The starting design is a 66-residue minibinder that rests two helices and the loop between them against a cupredoxin domain-containing protein from an Alphaproteobacteria bacterium. All structures and binding outcomes here are computed predictions, not measurements.

Target sequence: MSKKFAVVLVGMMSVLAVHAQADDMQQIPLHIKDHAFVPAEVKVPADKKFKLVITNDDDNAAEFESSELNREKVVAGHGEITVFIGPLSAGTYGFYDDFHRDTTGKLVAQP

Starting design: SERERERIAPKIARSIVRYLRAGRGRRDDDDDVPNFTDRDVRRLVREPDPLVYRFLRRFGVRLRLQ

The two are predicted to dock like this:
């Protein structure tokens, strides 16, 4: 009886420890809604790595695509992905939805 | 349109293949490996047209869907 109890406690502690790892990188949200990026102009830190957290609020799949960022990532309808980006020099970097090519946006990298 | 679906479906299928071949324990970096979940795959294959599933079979992948 006591052995089962101890195993459960160890399992709980291990799960908590996993959440403490290496997540200090800035997370920047980006939504796809009604065939539009929201916001269409995204402020990001220059010269640092960051995470772009893309949530697709539409029913259909989308594709975050940018040759300037060297990224091509499919997002399922109602799905969410995390895209690691940077470090970027200060400037603007275009992206679009390759599954709906009129849908465009840009990252603005600022010091 | 049907022309756009024919262009898009193989891209989706290739992304699913990359996810499955990398395995769930592979690296989560930003290269060619999509950071999907199994739920994402189910959603991508359930689109109204079965073209994604047909390309998956052509690429040697059989999925058991619910």
């Amino acid at each position: 009886m006591s052995k089962k109890f101890a195993v459960v406690l160890v399992g709980m502690m291990s799960v908590l420890a996993v959440h403490a790892q290496a997540d200090d990188m800035q997370q920047i949200p980006l939504h796809i809604k009604d065939h539009a990026f929201v916001p269409a102009e995204v402020k990001v830190p220059a010269d640092k790595k960051f995470k772009l957290v893309i949530t697709n609020d539409d029913d259909n799949a989308a594709e975050f695509e940018s040759s300037e960022l060297n990224r091509e990532k499919v997002v399922a309808g109602h799905g969410e992905i995390t895209v690691f980006i940077g470090p970027l020099s200060a400037g603007t970097y275009g992206f679009y939805d390759d599954f709906h090519r009129d849908t465009t946006g840009k990252l603005v990298a600022q010091p | 349109s049907e022309r756009e679906r024919e262009r898009i479906a193989p891209k989706i299928a290739r992304s699913i293949v990359r996810y499955l071949r990398a395995g769930r324990g592979r690296r989560d970096d930003d290269d060619d490996v999509p950071n999907f979940t199994d739920r994402d795959v189910r959603r991508l294959v359930r689109e109204p047209d079965p073209l994604v599933y047909r390309f998956l079979r052509r690429f040697g992948v059989r999925l058991r869907l619910q």

On the binder's first helix, Arg7 pairs with target Asp98, and Lys11 reaches an acidic cluster of target Glu63, Glu65, Glu72 and Asp98. Binder Ile8 and Ile12 lie against target Phe99, while binder Ser15 and Phe36 meet target Val74. The loop runs past target Lys73, Ile81 and Thr82, and the second helix covers target Ala76 and His78. Each mutant carries changes to the binder and is compared with the parent sequence, meaning the best design so far.

Once Asp40Tyr+Glu47Asp is in the sequence, predicted affinity is far lower. Both changes are in the second helix, where Asp40 lies against target Ala76 and Glu47 has no consistent partner. The mutant has no reliable bound pose, and neither change can be singled out from this pair.

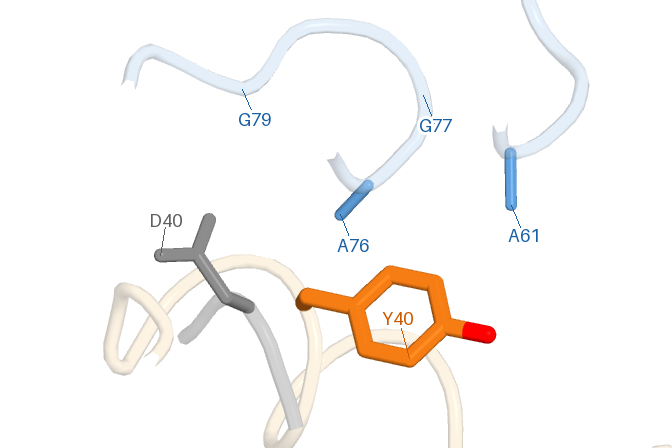
Asp40Tyr overlaid on the parent pose near target Ala61, Ala76, Gly77 and Gly79, with the old side chain gray, the new one orange and target residues blue. Only one of the repeated predictions is pictured each time, with dashes for its possible hydrogen bonds; a bond that most other predictions lack is treated as absent in the text.

Arg7Gln has a large predicted consequence for complex formation: a loss. In the first helix, Arg7 makes a salt bridge to target Asp98 and a hydrogen bond to its backbone. Glutamine is shorter and neutral, and no convincing complex emerges, so those bonds probably outweigh any repulsion from nearby target Arg101.

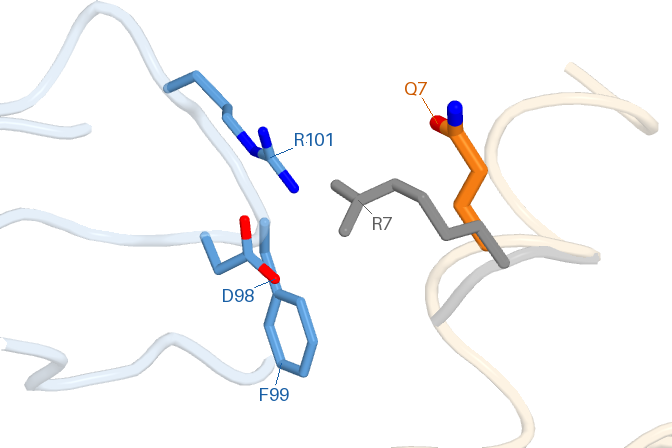
Arg7Gln beside target Asp98, Phe99 and Arg101.

Due to Ile12Tyr+Asp30Val, the modelled interaction is badly undermined, leaving the binder's placement uncertain. In the parent, Ile12 presses on target Phe99, whereas loop residue Asp30 only grazes target Lys73. Crowding by the tyrosine is plausible, though the valine may contribute.

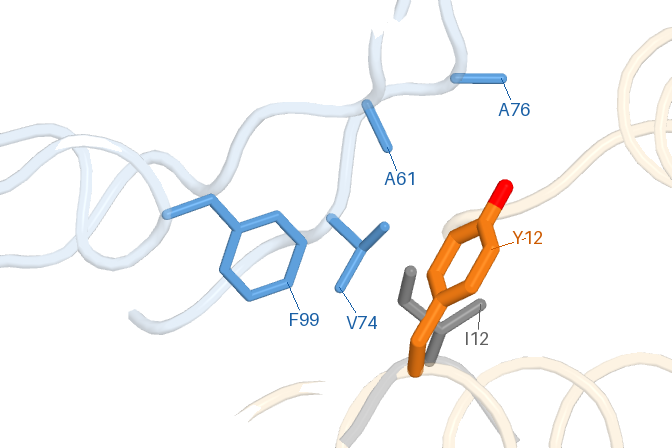
Ile12Tyr overlaid on the parent pose near target Ala61, Val74, Ala76 and Phe99.

The predicted outcome of Ile8Leu is a loss of binding. Leucine still meets target Phe99, but the binder shifts, and its Lys11 packs against target Asp98 in place of Phe99. The two side chains are the same size, so isoleucine's branching near the backbone seems to suit this spot.

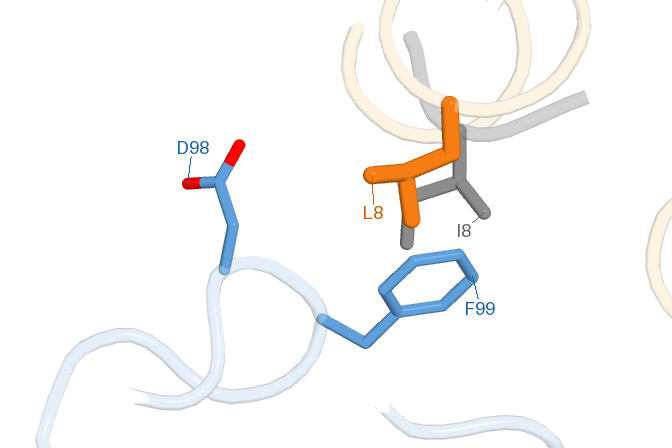
Ile8Leu beside target Asp98 and Phe99.

The Asp30Tyr+Leu44Ile mutant's computed affinity is much lower than the parent's. Asp30 has only its glancing contact with target Lys73, while Leu44 in the second helix sits on target Ala76. Either a bulkier loop or altered branching on the helix could be responsible, and there is no dependable pose to inspect.

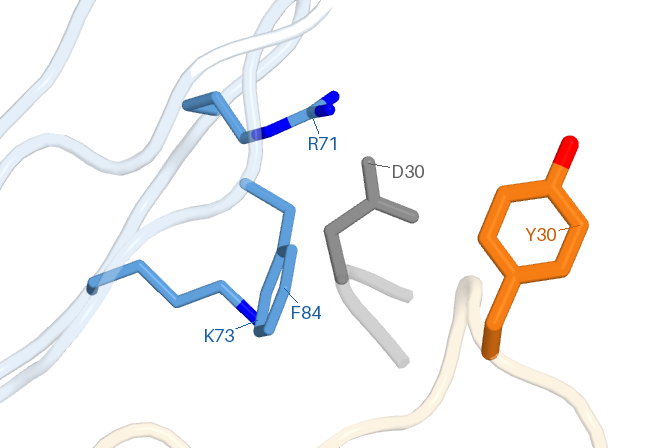
Asp30Tyr overlaid on the parent pose near target Arg71, Lys73 and Phe84.

In the model, Asp40Tyr alone leaves the binder far worse at binding, with no credible pose. The tyrosine is therefore enough to do the damage without Glu47Asp. Position 40 faces target Ala76 in a loop of small residues, where the helix probably comes too close to fit an aromatic ring.

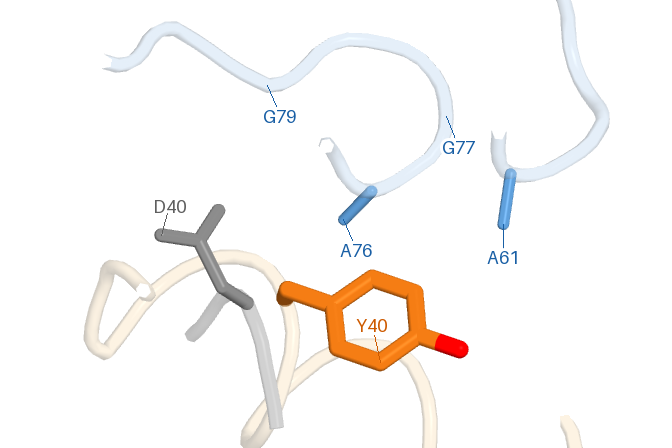
Asp40Tyr alone, overlaid on the parent pose near target Ala61, Ala76, Gly77 and Gly79.

With Val33Phe+Asn35Asp in the loop, affinity is expected to be higher. Val33 only brushes target Lys73, but Phe33 forms a backbone hydrogen bond to it. Asp35 keeps asparagine's packing against target Ile81 and hydrogen bond to the target Thr82 backbone, and its negative charge adds a salt bridge to Lys73. Binder Asp31 and Asp32 also settle against target Arg71, although Asp31 loses its backbone bond to Lys73. The loop seems better matched to this basic strand, with neither change separately proven. Both enter the parent sequence.

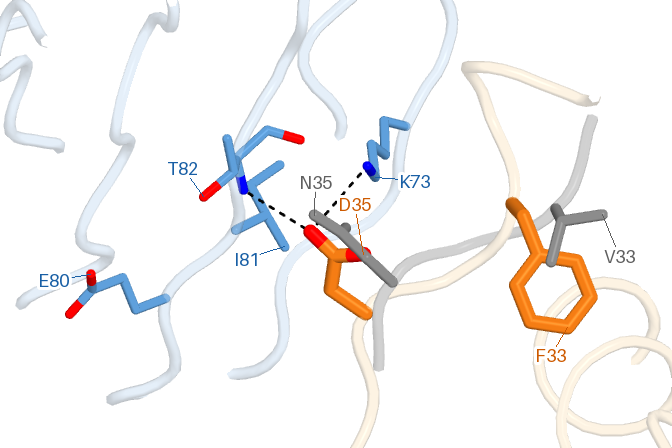
Val33Phe+Asn35Asp beside target Lys73, Glu80, Ile81 and Thr82.

For Lys11Thr+Phe33Ser, the predicted consequence is a large loss of binding, with no trustworthy pose. Threonine has neither the reach nor the charge that Lys11 brings to the target's acidic cluster. That is the likelier cause, although serine could also unsettle the loop's backbone bond to target Lys73.

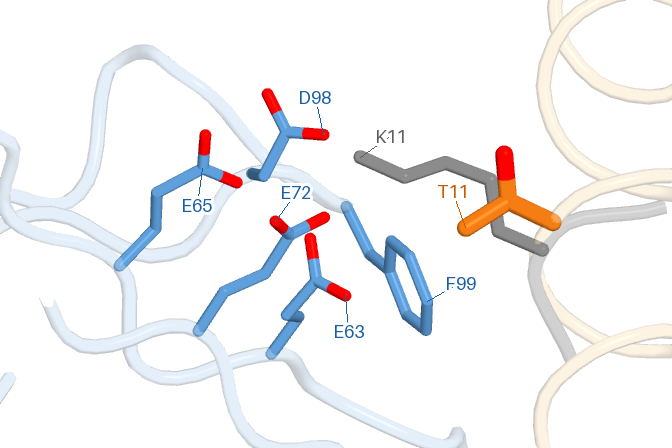
Lys11Thr overlaid on the parent pose near target Glu63, Glu65, Glu72, Asp98 and Phe99.

Ile8Phe+Phe36Tyr severely undermines the modelled interaction. Ile8 on target Phe99 and loop residue Phe36 on target Val74 are both hydrophobic contacts. One change adds bulk and the other a polar hydroxyl, and either might explain why the mutant finds no clear placement.

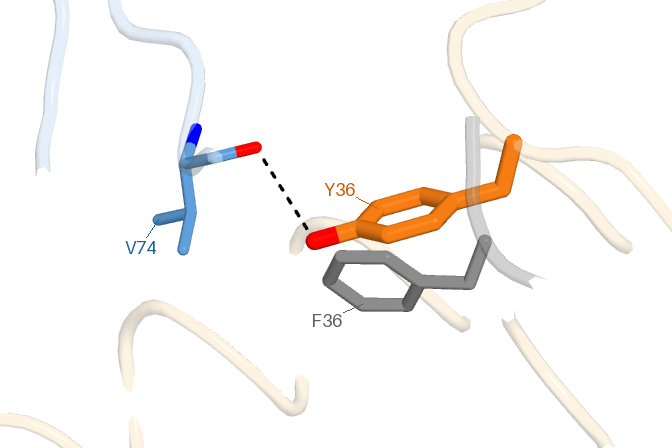
Phe36Tyr beside target Val74.

The outcome of Phe36Trp is a predicted loss of binding. Tryptophan stays on target Val74 and adds a hydrogen bond to its backbone, but the binder moves. Accommodating the larger ring may cost more than the bond returns in this parent.

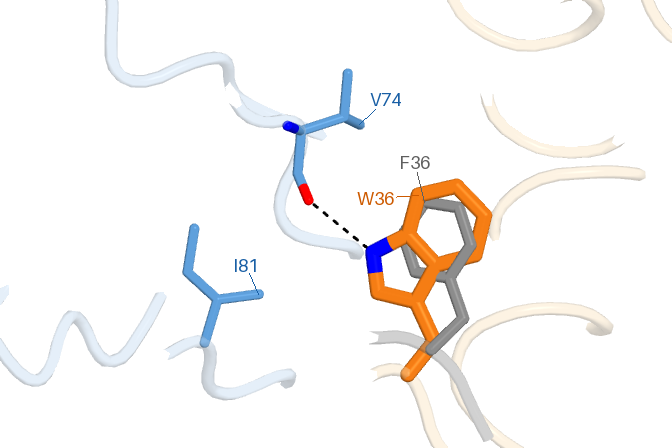
Phe36Trp near target Val74 and Ile81, with the parent overlaid on the new pose.

Tried again on the current parent sequence, Ile8Leu gives much lower computed affinity. Where isoleucine rests on target Phe99, leucine now yields no reliable pose at all. The revised loop apparently does not relax the shape preference at this first-helix position.

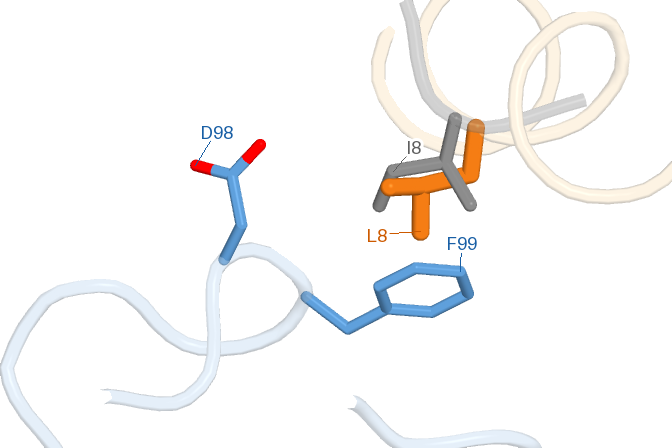
Ile8Leu beside target Asp98 and Phe99.

In the model, Asp31Ser leaves the binder no better or worse at binding. Loop residue Asp31 packs and forms a salt bridge with target Arg71, whereas serine merely skims target Lys73. That bridge seems dispensable, as ion pairs exposed to water often are. The parent sequence keeps Asp31.

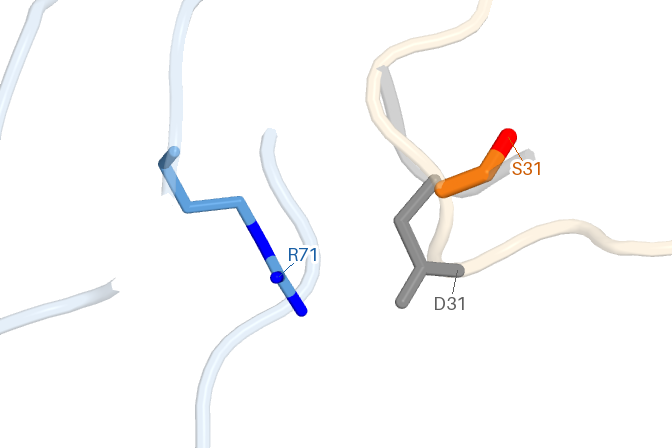
Asp31Ser beside target Arg71.

Once Pro34Phe+Pro48Phe is in the sequence, predicted affinity is higher. Neither proline has a lasting target contact. Nor does the new Phe34 in the loop, and Phe48 in the second helix only grazes target Ala61. Elsewhere, binder Phe33, Phe36 and Leu44 gain packing against target Phe84, Ile81 and Val74 respectively, while binder Asp31 and Asp32 lose theirs against target Arg71. Removing one or both prolines may let the backbone present its hydrophobic groups better. Both changes are carried forward.

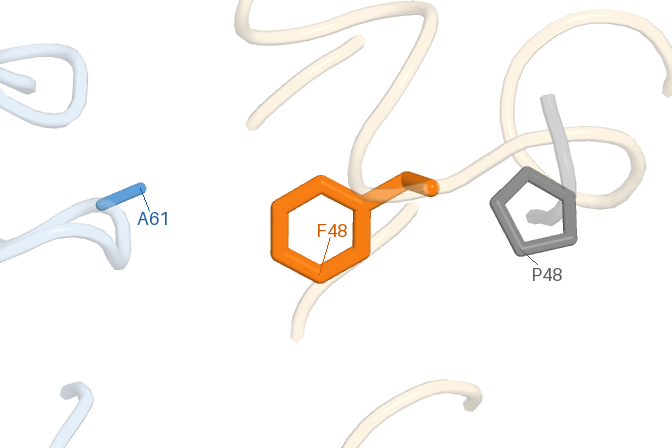
Pro48Phe near target Ala61, with the parent overlaid on the new pose.

Asp31Tyr+Leu44Lys brings a large predicted loss in complex formation, and no settled pose. It removes Asp31's salt bridge to target Arg71 and puts a charge where Leu44 covers target Val74 and Ala76. Since serine is tolerated at position 31 in the previous parent, I suspect the lysine, though tyrosine's bulk could also matter.

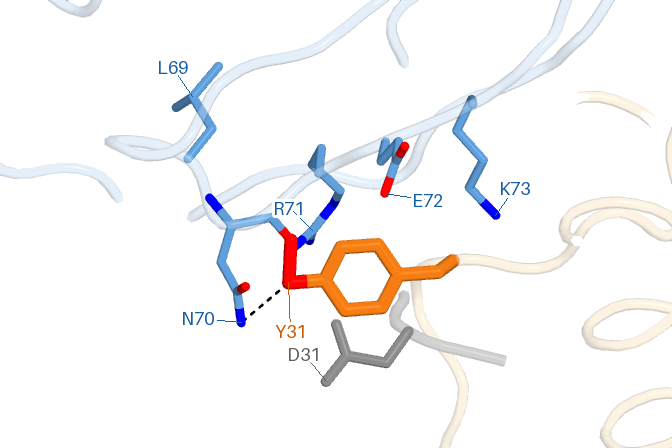
Asp31Tyr beside target Leu69, Asn70, Arg71, Glu72 and Lys73.

Due to Arg7Glu+Lys11Val, the computed interaction is greatly weakened and the bound pose becomes doubtful. Glutamate brings a negative charge to the position that pairs with target Asp98, and valine cannot replace Lys11's salt bridges. Together they probably destroy the first helix's charge match with the acidic cluster.

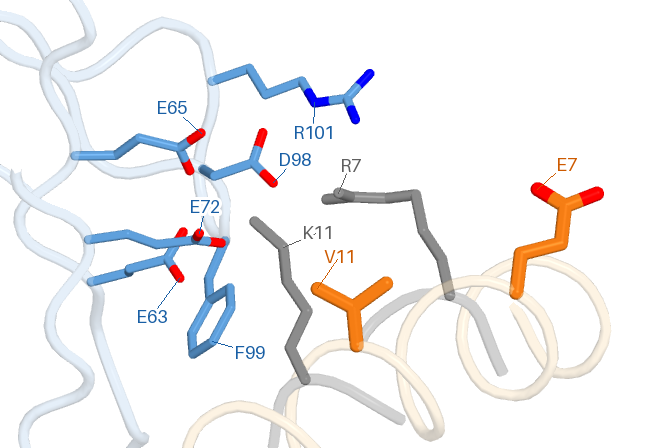
Arg7Glu+Lys11Val overlaid on the parent pose near target Glu63, Glu65, Glu72, Asp98, Phe99 and Arg101.

The predicted outcome of Phe33Tyr is no real change in binding. Tyrosine retains the loop's backbone hydrogen bond to target Lys73 but loses the packing against target Phe84, which suggests that this ring contact is not essential. Phe33 stays in the parent sequence.

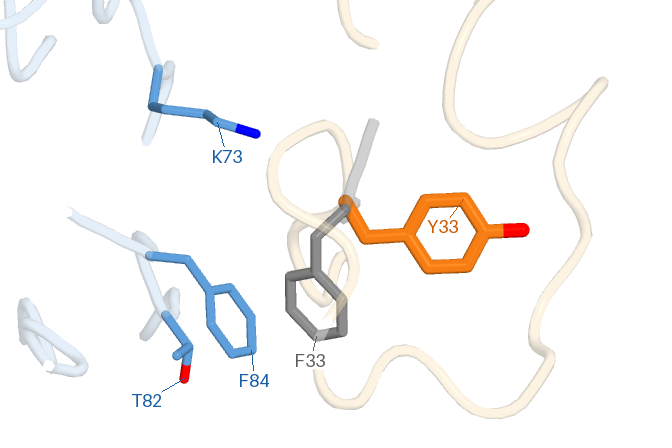
Phe33Tyr beside target Lys73, Thr82 and Phe84.

The Lys11Ile+Arg43Met mutant's modelled affinity falls far below the parent's, with no convincing complex. Isoleucine cannot form Lys11's salt bridges, and methionine lacks the polar group of Arg43, which lies on target His78 and bonds to the target Gly77 backbone. Every mutant lacking Lys11 fares badly, but each carries a second change, so its importance remains an inference.

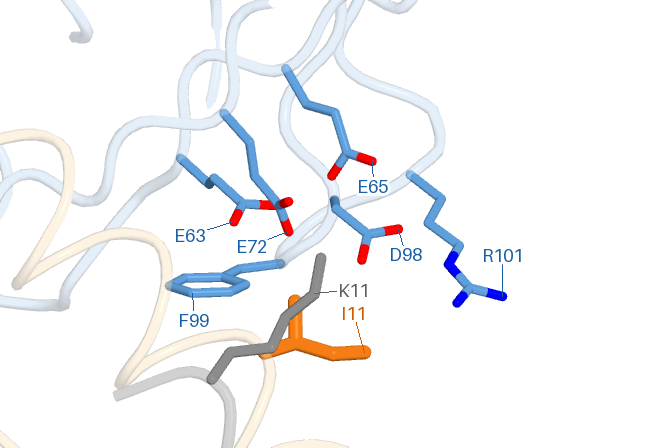
Lys11Ile overlaid on the parent pose near target Glu63, Glu65, Glu72, Asp98, Phe99 and Arg101.

In the model, Asp30Pro leaves the binder better at binding. In this parent Asp30 leans on target Phe84, while proline makes no persistent contact. Binder Asp31 takes over that packing and switches its salt bridge from target Arg71 to target Lys49, and binder Asp32 regains packing against Arg71. Binder Lys11 loses its contact with target Phe99. Proline restricts the backbone, so it may favor a loop shape that places its neighbors well. It joins the parent sequence.

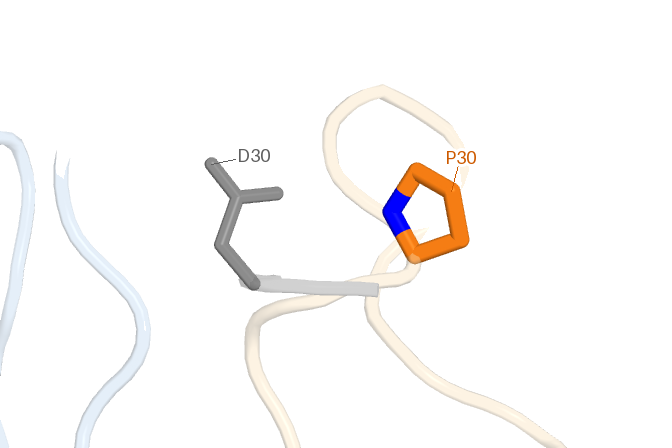
Asp30Pro with the parent overlaid on the new pose and no target residue close enough to draw.

With Phe36Trp+Tyr53Arg in place, affinity is expected to be about the same. Tryptophan again bonds to the backbone of target Val74 and rests against that residue, but lacks Phe36's contact with target Ile81. Position 53, in the third helix, has no regular partner before or after. Gains elsewhere, such as binder Lys11 returning to target Phe99, may offset the loop's lost salt bridges to target Lys49 and Arg71. Either Arg53 or the newer parent could explain why tryptophan is tolerated this time. Neither change is kept.

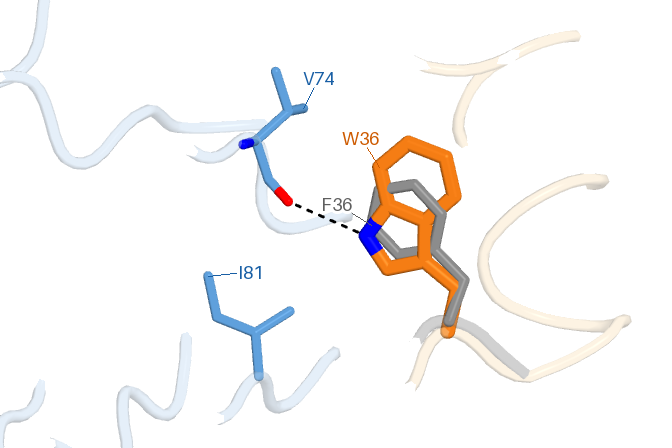
Phe36Trp beside target Val74 and Ile81.

The best design overall carries Asp30Pro+Val33Phe+Pro34Phe+Asn35Asp+Pro48Phe. It is predicted to bind far better than the start, with a confidently modelled interface.

Final sequence: SERERERIAPKIARSIVRYLRAGRGRRDDPDDFFDFTDRDVRRLVREFDPLVYRFLRRFGVRLRLQ

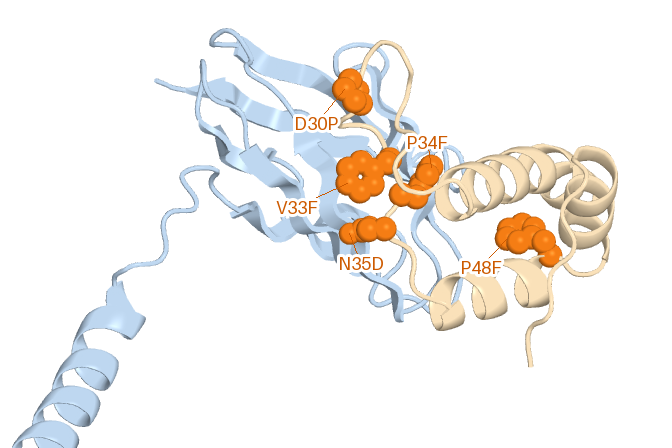
The whole final complex, with the target pale blue, the binder pale orange and the side chains that differ from the start as orange spheres.

For this target, the predictions favor long, positive side chains at binder positions 7 and 11, facing target Asp98 and the nearby glutamates. They favor isoleucine at binder positions 8 and 12 against target Phe99, along with Phe36, Leu44 and a compact residue at 40 over target Val74 and Ala76. Single changes support the preferences at 7, 8, 40 and, less consistently, 36, while those at 11, 12 and 44 rest on paired changes.

The predicted gains all involve the binder's loop. Its favored form has proline at 30, an aromatic residue at 33 with a backbone bond to target Lys73, aspartate at 35, and phenylalanine at 34, introduced together with Phe48 in the second helix. In the final design, binder Phe34 lies against target Lys73 and Val74, and binder Asp29, Asp31 and Asp32 pair with target Arg71, Lys49 and Lys73 respectively, though the loop's salt bridges readily swap partners. The predictions argue against removing positive charge from the first helix's binding face, altering the branching at position 8, or putting extra bulk or new charge into the close contacts around target Ala76 and Phe99.